Editing a minibinder against an archaeal SprT-like zinc ribbon protein

The starting design is a 70-residue minibinder that meets an arginine-rich face of its target, an archaeal SprT-like zinc ribbon domain-containing protein. It rests on a helix, a sheet and several loops, and its last strand pairs with the target's backbone.

Target sequence: MTNEKLIELQNIVLPVMRILTLIDQEMEKKLKEIPLGLIRKNATRMHAVCRFKRGPKGYTKTINDVKEVAIHPEALNEQWIHYARFLMYHEYLHAIGNIRHDSVFRELESRWPDEDAKNAGKEFGRYLRSKSAKWNWTCPECNKTHPRSRKSNGRYLCRICKVTLIDSPAGQTHQTQ

Starting design: MAEDEVERFVDDDGSIYFKSRNEAKLEELEAEYEGEGYPAEIFRDEDDEDVWVLFVSTDKDGDDDVVPAR

Modelled complex:
Amino acid sequence: MTNEKLIELQNIVLPVMRILTLIDQEMEKKLKEIPLGLIRKNATRMHAVCRFKRGPKGYTKTINDVKEVAIHPEALNEQWIHYARFLMYHEYLHAIGNIRHDSVFRELESRWPDEDAKNAGKEFGRYLRSKSAKWNWTCPECNKTHPRSRKSNGRYLCRICKVTLIDSPAGQTHQTQ
Amino acid sequence: MAEDEVERFVDDDGSIYFKSRNEAKLEELEAEYEGEGYPAEIFRDEDDEDVWVLFVSTDKDGDDDVVPAR
Repeated sequence: MTNEKLIELQNIVLPVMRILTLIDQEMEKKLKEIPLGLIRKNATRMHAVCRFKRGPKGYTKTINDVKEVAIHPEALNEQWIHYARFLMYHEYLHAIGNIRHDSVFRELESRWPDEDAKNAGKEFGRYLRSKSAKWNWTCPECNKTHPRSRKSNGRYLCRICKVTLIDSPAGQTHQTQ
Repeated sequence: MAEDEVERFVDDDGSIYFKSRNEAKLEELEAEYEGEGYPAEIFRDEDDEDVWVLFVSTDKDGDDDVVPAR
């Protein structure tokens, strides 16, 4: 089931990368050979990853050095599957040699045809934090809440009000808007 | 690993992993990176339950509605 969903993403993403002329047939074959996996299900900040095999070198990695591409399991749900395709595209950009999130990377990333998917990352992050929240960090002045898995313990301020956030248990999960 | 030691690993995409037995040191680092807009998260190491891991993303589009108190 989960492996089938990852393969379905791949079957959509790789033809798009061919159309965008980012990969040829030989590169597509190599990308299909990379093991697909899942991110830790309780992660709230990591959405996907391209892991390289350990080696003696820094960023001169090639597609043959890729150990795994992993996607967050929550991104495989129907409401996020459009974002999961973009996530896999993002990680395959790393796999073909665009290691850093520099301006070249961002230009290539921008070529993904689904505009909603490209802009979904902040909303997905809020969704993850709300879904797993055990605490709300609440500004006593503006009443804005920030769902988190751990207490703030007075370490954080509201950016707008500049007052210390108050920890309260998360009794309800709120949808990100 | 010494009790107050912090190991640092920079992944190929520039993201950073810190490992330490000292959670409080990682919480200080977490707040510093969050204050700069980098998403960060602390969790237990998969292989050693006495070790904490701090992951720091290279994507600066984290939640910037909070700042460190210091």

All structures here are predicted, and the binding outcomes are computed from their interfaces rather than measured. Every edit is to the binder, and each mutant is built on and compared with the baseline, the best design so far.

The first mutant has D to Q at position 13 and D to G at position 65, both in loops. D13 grazes target H94 and I99 to H101, while D65 forms a salt bridge with target K144, rests on H146 and pairs with R159 through the backbone. Predicted binding is improved, and both edits enter the baseline. Q13 hydrogen-bonds to the backbone of target C50 and packs against H94 and I99, while G65 keeps only the backbone pairing. Glutamine's longer reach may help, though the edits are not separated here.

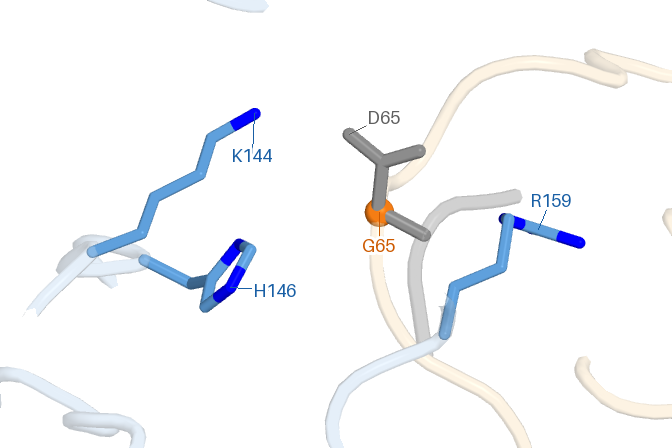
D to G at position 65 beside target K144, H146 and R159, with the old side chain gray, the new one orange and target residues blue. These views use one predicted model apiece and draw its polar contacts as dashes; the text counts only contacts that most of the models share.

Next come Y to N at position 17 and D to P at position 64. Y17, in the second strand, lies against target M46, and loop residue D64 forms salt bridges with target R45, R129 and R148. The modelled interface deteriorates sharply, with no reliable placement of the binder. Losing either the aromatic contact or the charge among those arginines could be responsible.

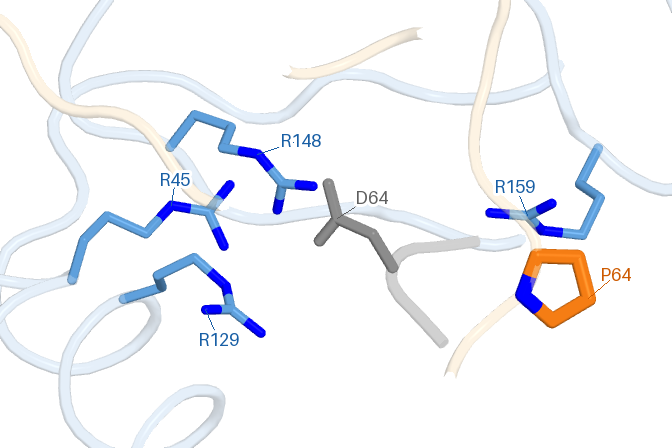
D to P at position 64, overlaid on the earlier pose, with target R45, R129, R148 and R159.

Another mutant combines D to V at position 12 with F to Q at position 43. Loop residue D12 contacts target F52 and K61 and makes a backbone hydrogen bond to R100; F43, in the third strand, rests on target R40. By the model, this mutant is much less likely to bind. The binder shifts, both new residues only brush the target, and binder E41 loses its salt bridge to R40. Either edit may have loosened an anchor.

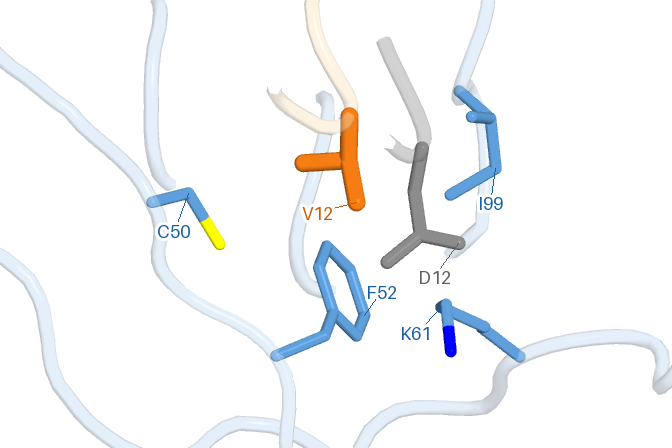
D to V at position 12, with target C50, F52, K61 and I99.

In the helix, A to M at position 31 replaces a small residue that scarcely reaches target Y156. The edit is predicted to boost binding and is kept. M31 packs against target R155 and Y156, and binder E34 trades its salt bridge with R45 for a hydrogen bond to Y156. The long, flexible side chain probably fills space that alanine leaves empty.

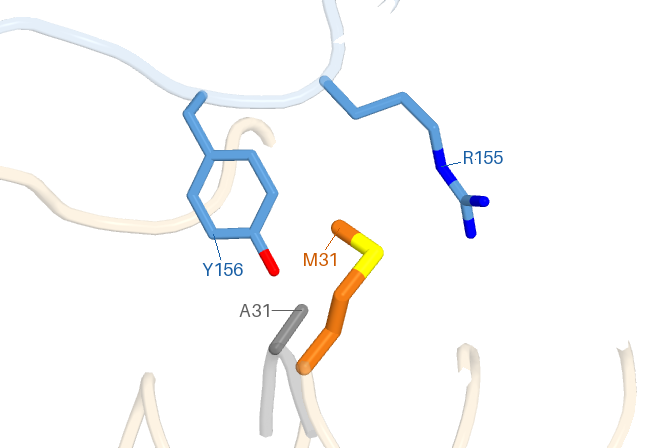
A to M at position 31, with target R155 and Y156.

D to P at position 12 now accompanies A to K at position 69. D12 holds target F52, K61 and R100, including a salt bridge to K61. A69, near the chain's end, pairs with the backbone of target R155 and touches L157. The modelled interface improves, so both edits carry forward. P12 keeps the contacts apart from the salt bridge, and K69 adds hydrogen bonds to target T164 and the G154 backbone. A stiffer loop, the added bonds or both may account for the gain.

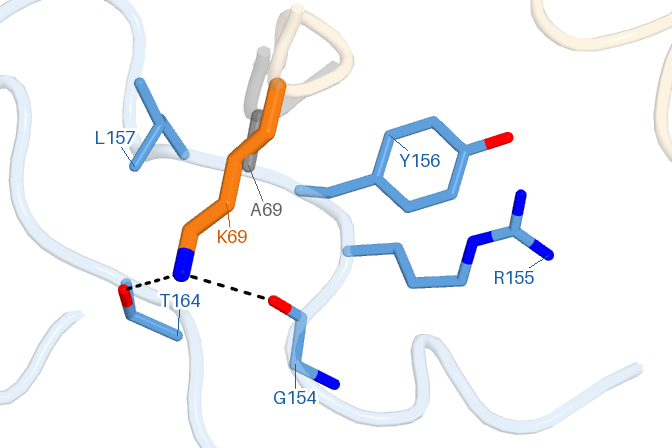
A to K at position 69, with target G154, R155, Y156, L157 and T164.

G to D at position 65 restores the original residue where glycine makes only a backbone bond to target R159. Predicted binding is essentially unchanged, and glycine stays. The salt bridge to target K144 returns without evident benefit, which suggests that Q13 mattered more in the first mutant.

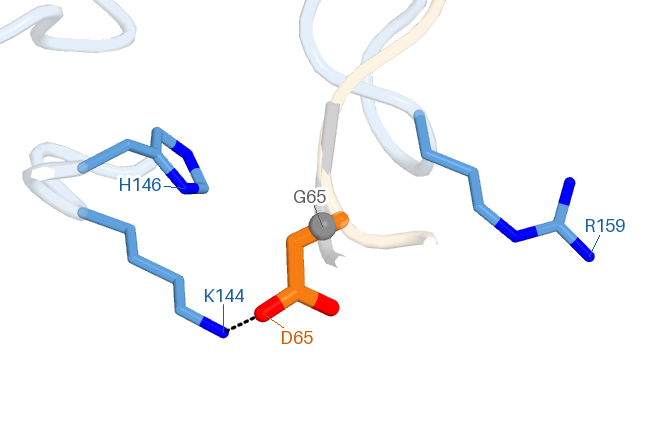
G to D at position 65, with target K144, H146 and R159.

F to Y at position 55 adds a hydroxyl to a fourth-strand ring lying on target R45 and M46. The mutant is about as likely to bind, by the model, and the baseline stands. Y55 touches the same residues, so the ring seems to do the work.

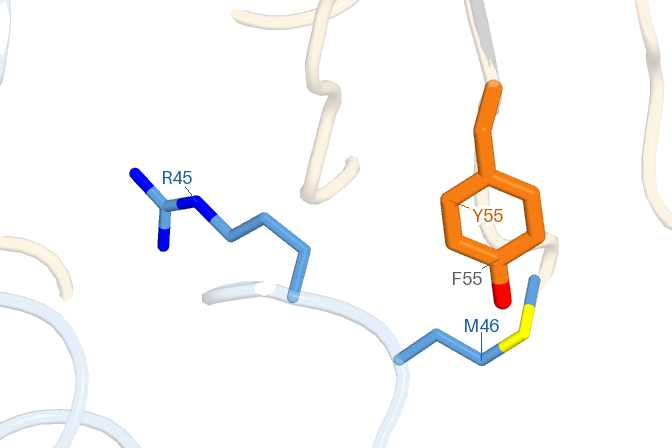
F to Y at position 55, with target R45 and M46.

The next mutant carries E to Q at position 28, T to Q at position 58 and V to W at position 67. E28 forms a salt bridge with target R155, T58 hydrogen-bonds to target H101, and V67 pairs with and packs on target L157. The modelled interface holds level, and the edits are dropped. Q28 lets go as binder E27 takes over its bridge, Q58 leans on H101, and W67 keeps the backbone pairing while packing on target R159. These exchanges may roughly cancel.

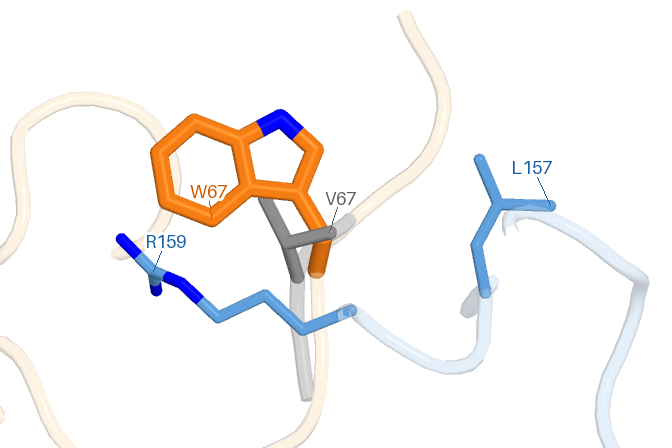
V to W at position 67, with target L157 and R159.

M to F at position 31 is tried with A to Y at position 40 and G to Q at position 62. M31 sits on target R155 and Y156, A40 grazes target R45, and G62 has no lasting contact. Predicted binding is greatly reduced. F31 keeps methionine's partners, Y40 makes a backbone bond to R45, and Q62 stays free. However, binder E34 and D59 lose hydrogen bonds and F55 leaves R45, perhaps because the added bulk disturbs the fit.

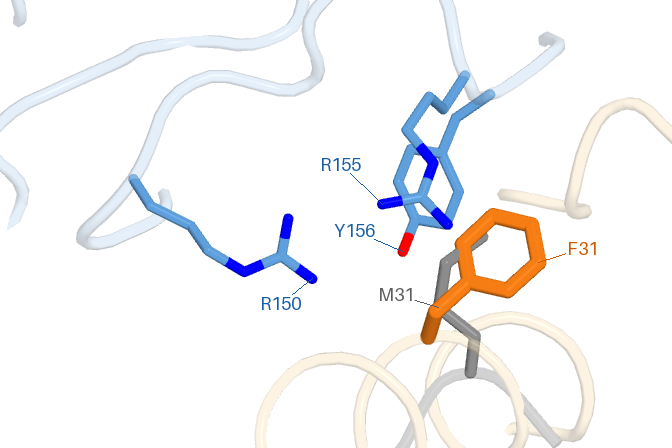
M to F at position 31, with target R150, R155 and Y156.

Two strand edits follow: E to G at position 41 and V to D at position 67. E41 forms a salt bridge with target R40 and hydrogen bonds with T44 and R45, while V67 lies along target L157. Together they are predicted to diminish binding severely, and no dependable pose emerges. Glycine cannot supply glutamate's network, and aspartate suits strands and leucine neighbours poorly, so either could be the cause.

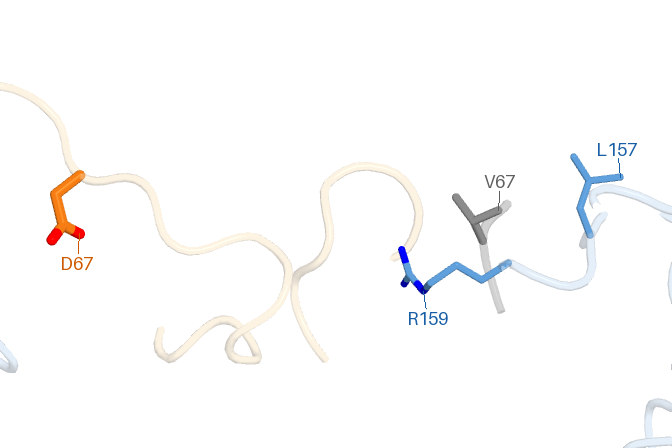
V to D at position 67, overlaid on the earlier pose, with target L157 and R159.

Q to F at position 13 is paired with F to W at position 55. Q13 bonds to the backbone of target C50 and touches F52 and H94; F55 covers target R45 and M46. The modelled interface deteriorates markedly. Both new rings pack against the target, but F13 cannot make glutamine's hydrogen bond, and binder P12 and Y17 lose hold of R100 and M46. Extra hydrophobic bulk apparently fails to compensate.

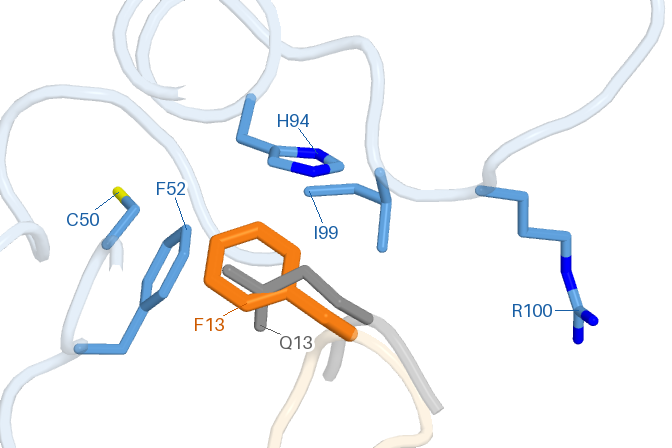
Q to F at position 13, with target C50, F52, H94, I99 and R100.

Another combination is P to A at position 39, F to Y at position 43 and F to Y at position 55. P39 skims target R45, F43 rests on target R40, and F55 on R45 and M46. This mutant is more likely to bind, by the model, and becomes the baseline. The edited residues keep their partners, and binder F9 gains a contact with target R54, but the contacts offer no clear explanation. Since Y55 alone made no difference, the other edits or the combination probably matter.

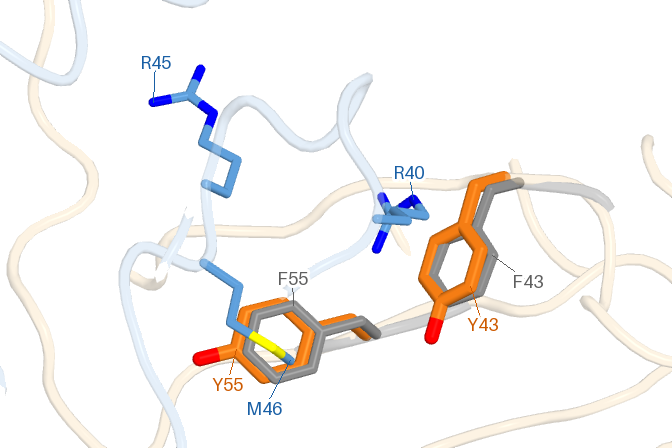
F to Y at positions 55 and 43, with target R40, R45 and M46.

Next are P to S at position 12, G to P at position 14 and M to L at position 31. P12 holds target F52, K61 and R100, G14 grazes R100, and M31 spans target R155 and Y156. Predicted binding is strongly reduced. S12 and P14 only brush the target, binder Q13 loses its bond to C50, and L31 reaches Y156 alone. A reshaped loop is plausible, though the shorter helix residue may contribute.

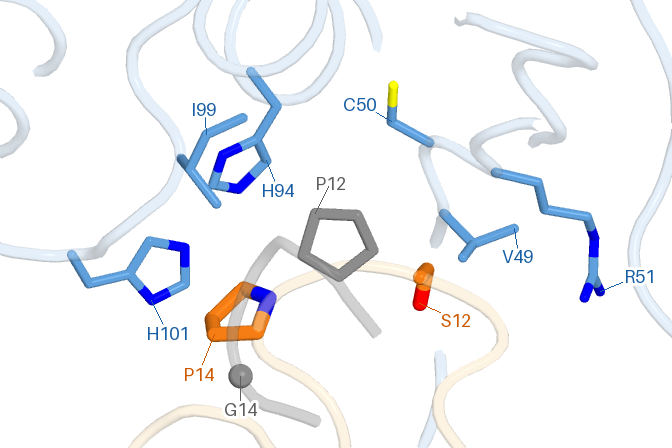
P to S at position 12 and G to P at position 14, with the old binder overlaid on the new pose and target V49, C50, R51, H94, I99 and H101.

A to V at position 40 comes with E to K at position 41 and D to K at position 64. A40 lightly touches target R45, E41 bridges to target R40, and D64 to R45, R129 and R148. The model finds binding far less likely and gives no trustworthy pose. Lysines facing these arginines probably turn attraction into repulsion.

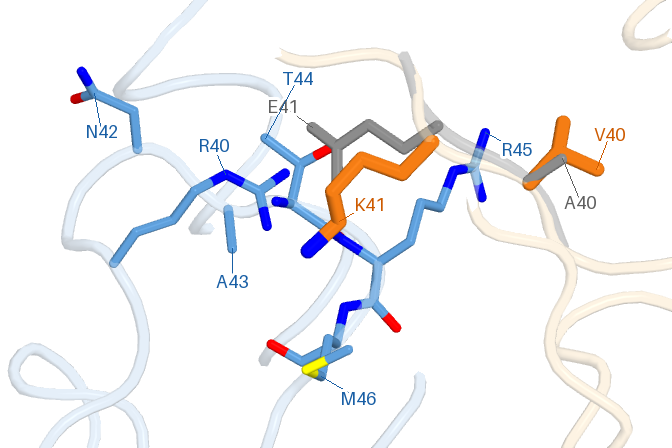
E to K at position 41 and A to V at position 40, overlaid on the earlier pose, with target R40 and N42 through M46.

P to L at position 12 replaces the proline that packs on target F52 and K61 and bonds through its backbone to R100. The edit is predicted to diminish binding, so proline stays. L12 makes the same contacts, leaving the loss unexplained by them; leucine may support the loop's shape less well.

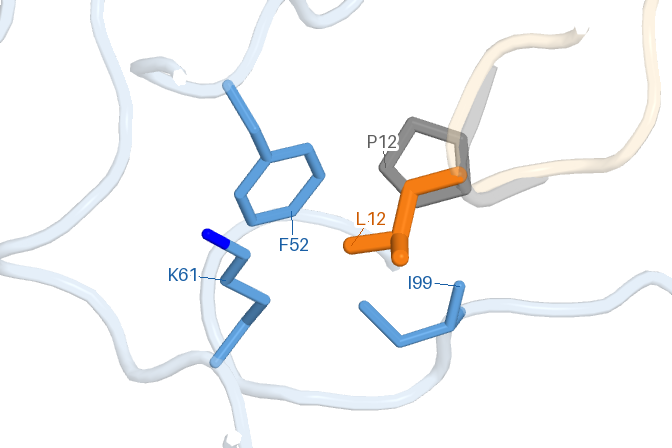
P to L at position 12, with target F52, K61 and I99.

The best design carries P12, Q13, M31, A39, Y43, Y55, G65 and K69. Its interface is modelled with confidence, and its predicted binding is greatly improved over the start.

Final design: MAEDEVERFVDPQGSIYFKSRNEAKLEELEMEYEGEGYAAEIYRDEDDEDVWVLYVSTDKDGDDGVVPKR

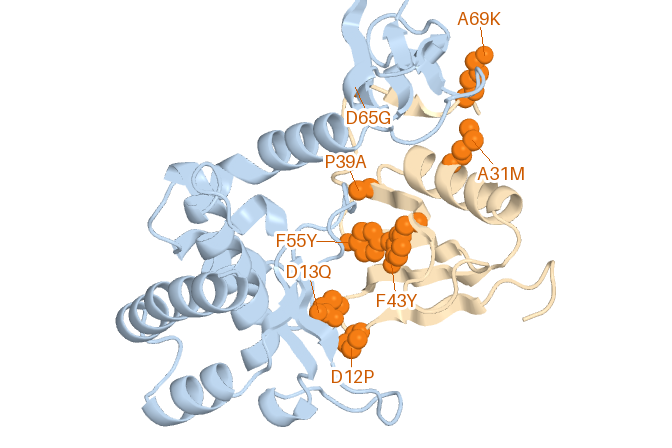
The final complex, with the target pale blue, the binder pale orange and side chains that differ from the start as orange spheres.

For this target, the predictions favor acids at binder positions 41 and 64, facing target R40 and the R45, R129 and R148 cluster. They favor methionine at 31 against target R155 and Y156, and proline then glutamine at 12 and 13 beside target F52 and C50. The preferred binder also keeps phenylalanine or tyrosine rings at 17, 43 and 55, backbone pairing along 65 to 69, and a lysine at 69 reaching target G154 and T164. Position 65 accepts glycine or aspartate. Leucine at 12 is disfavored on its own. On evidence from combined edits only, the predictions also argue against removing or reversing the two acids, giving up the rings at 17 and 43, reshaping the loop at 12 to 14, and adding bulkier rings at 13, 31, 40 or 55.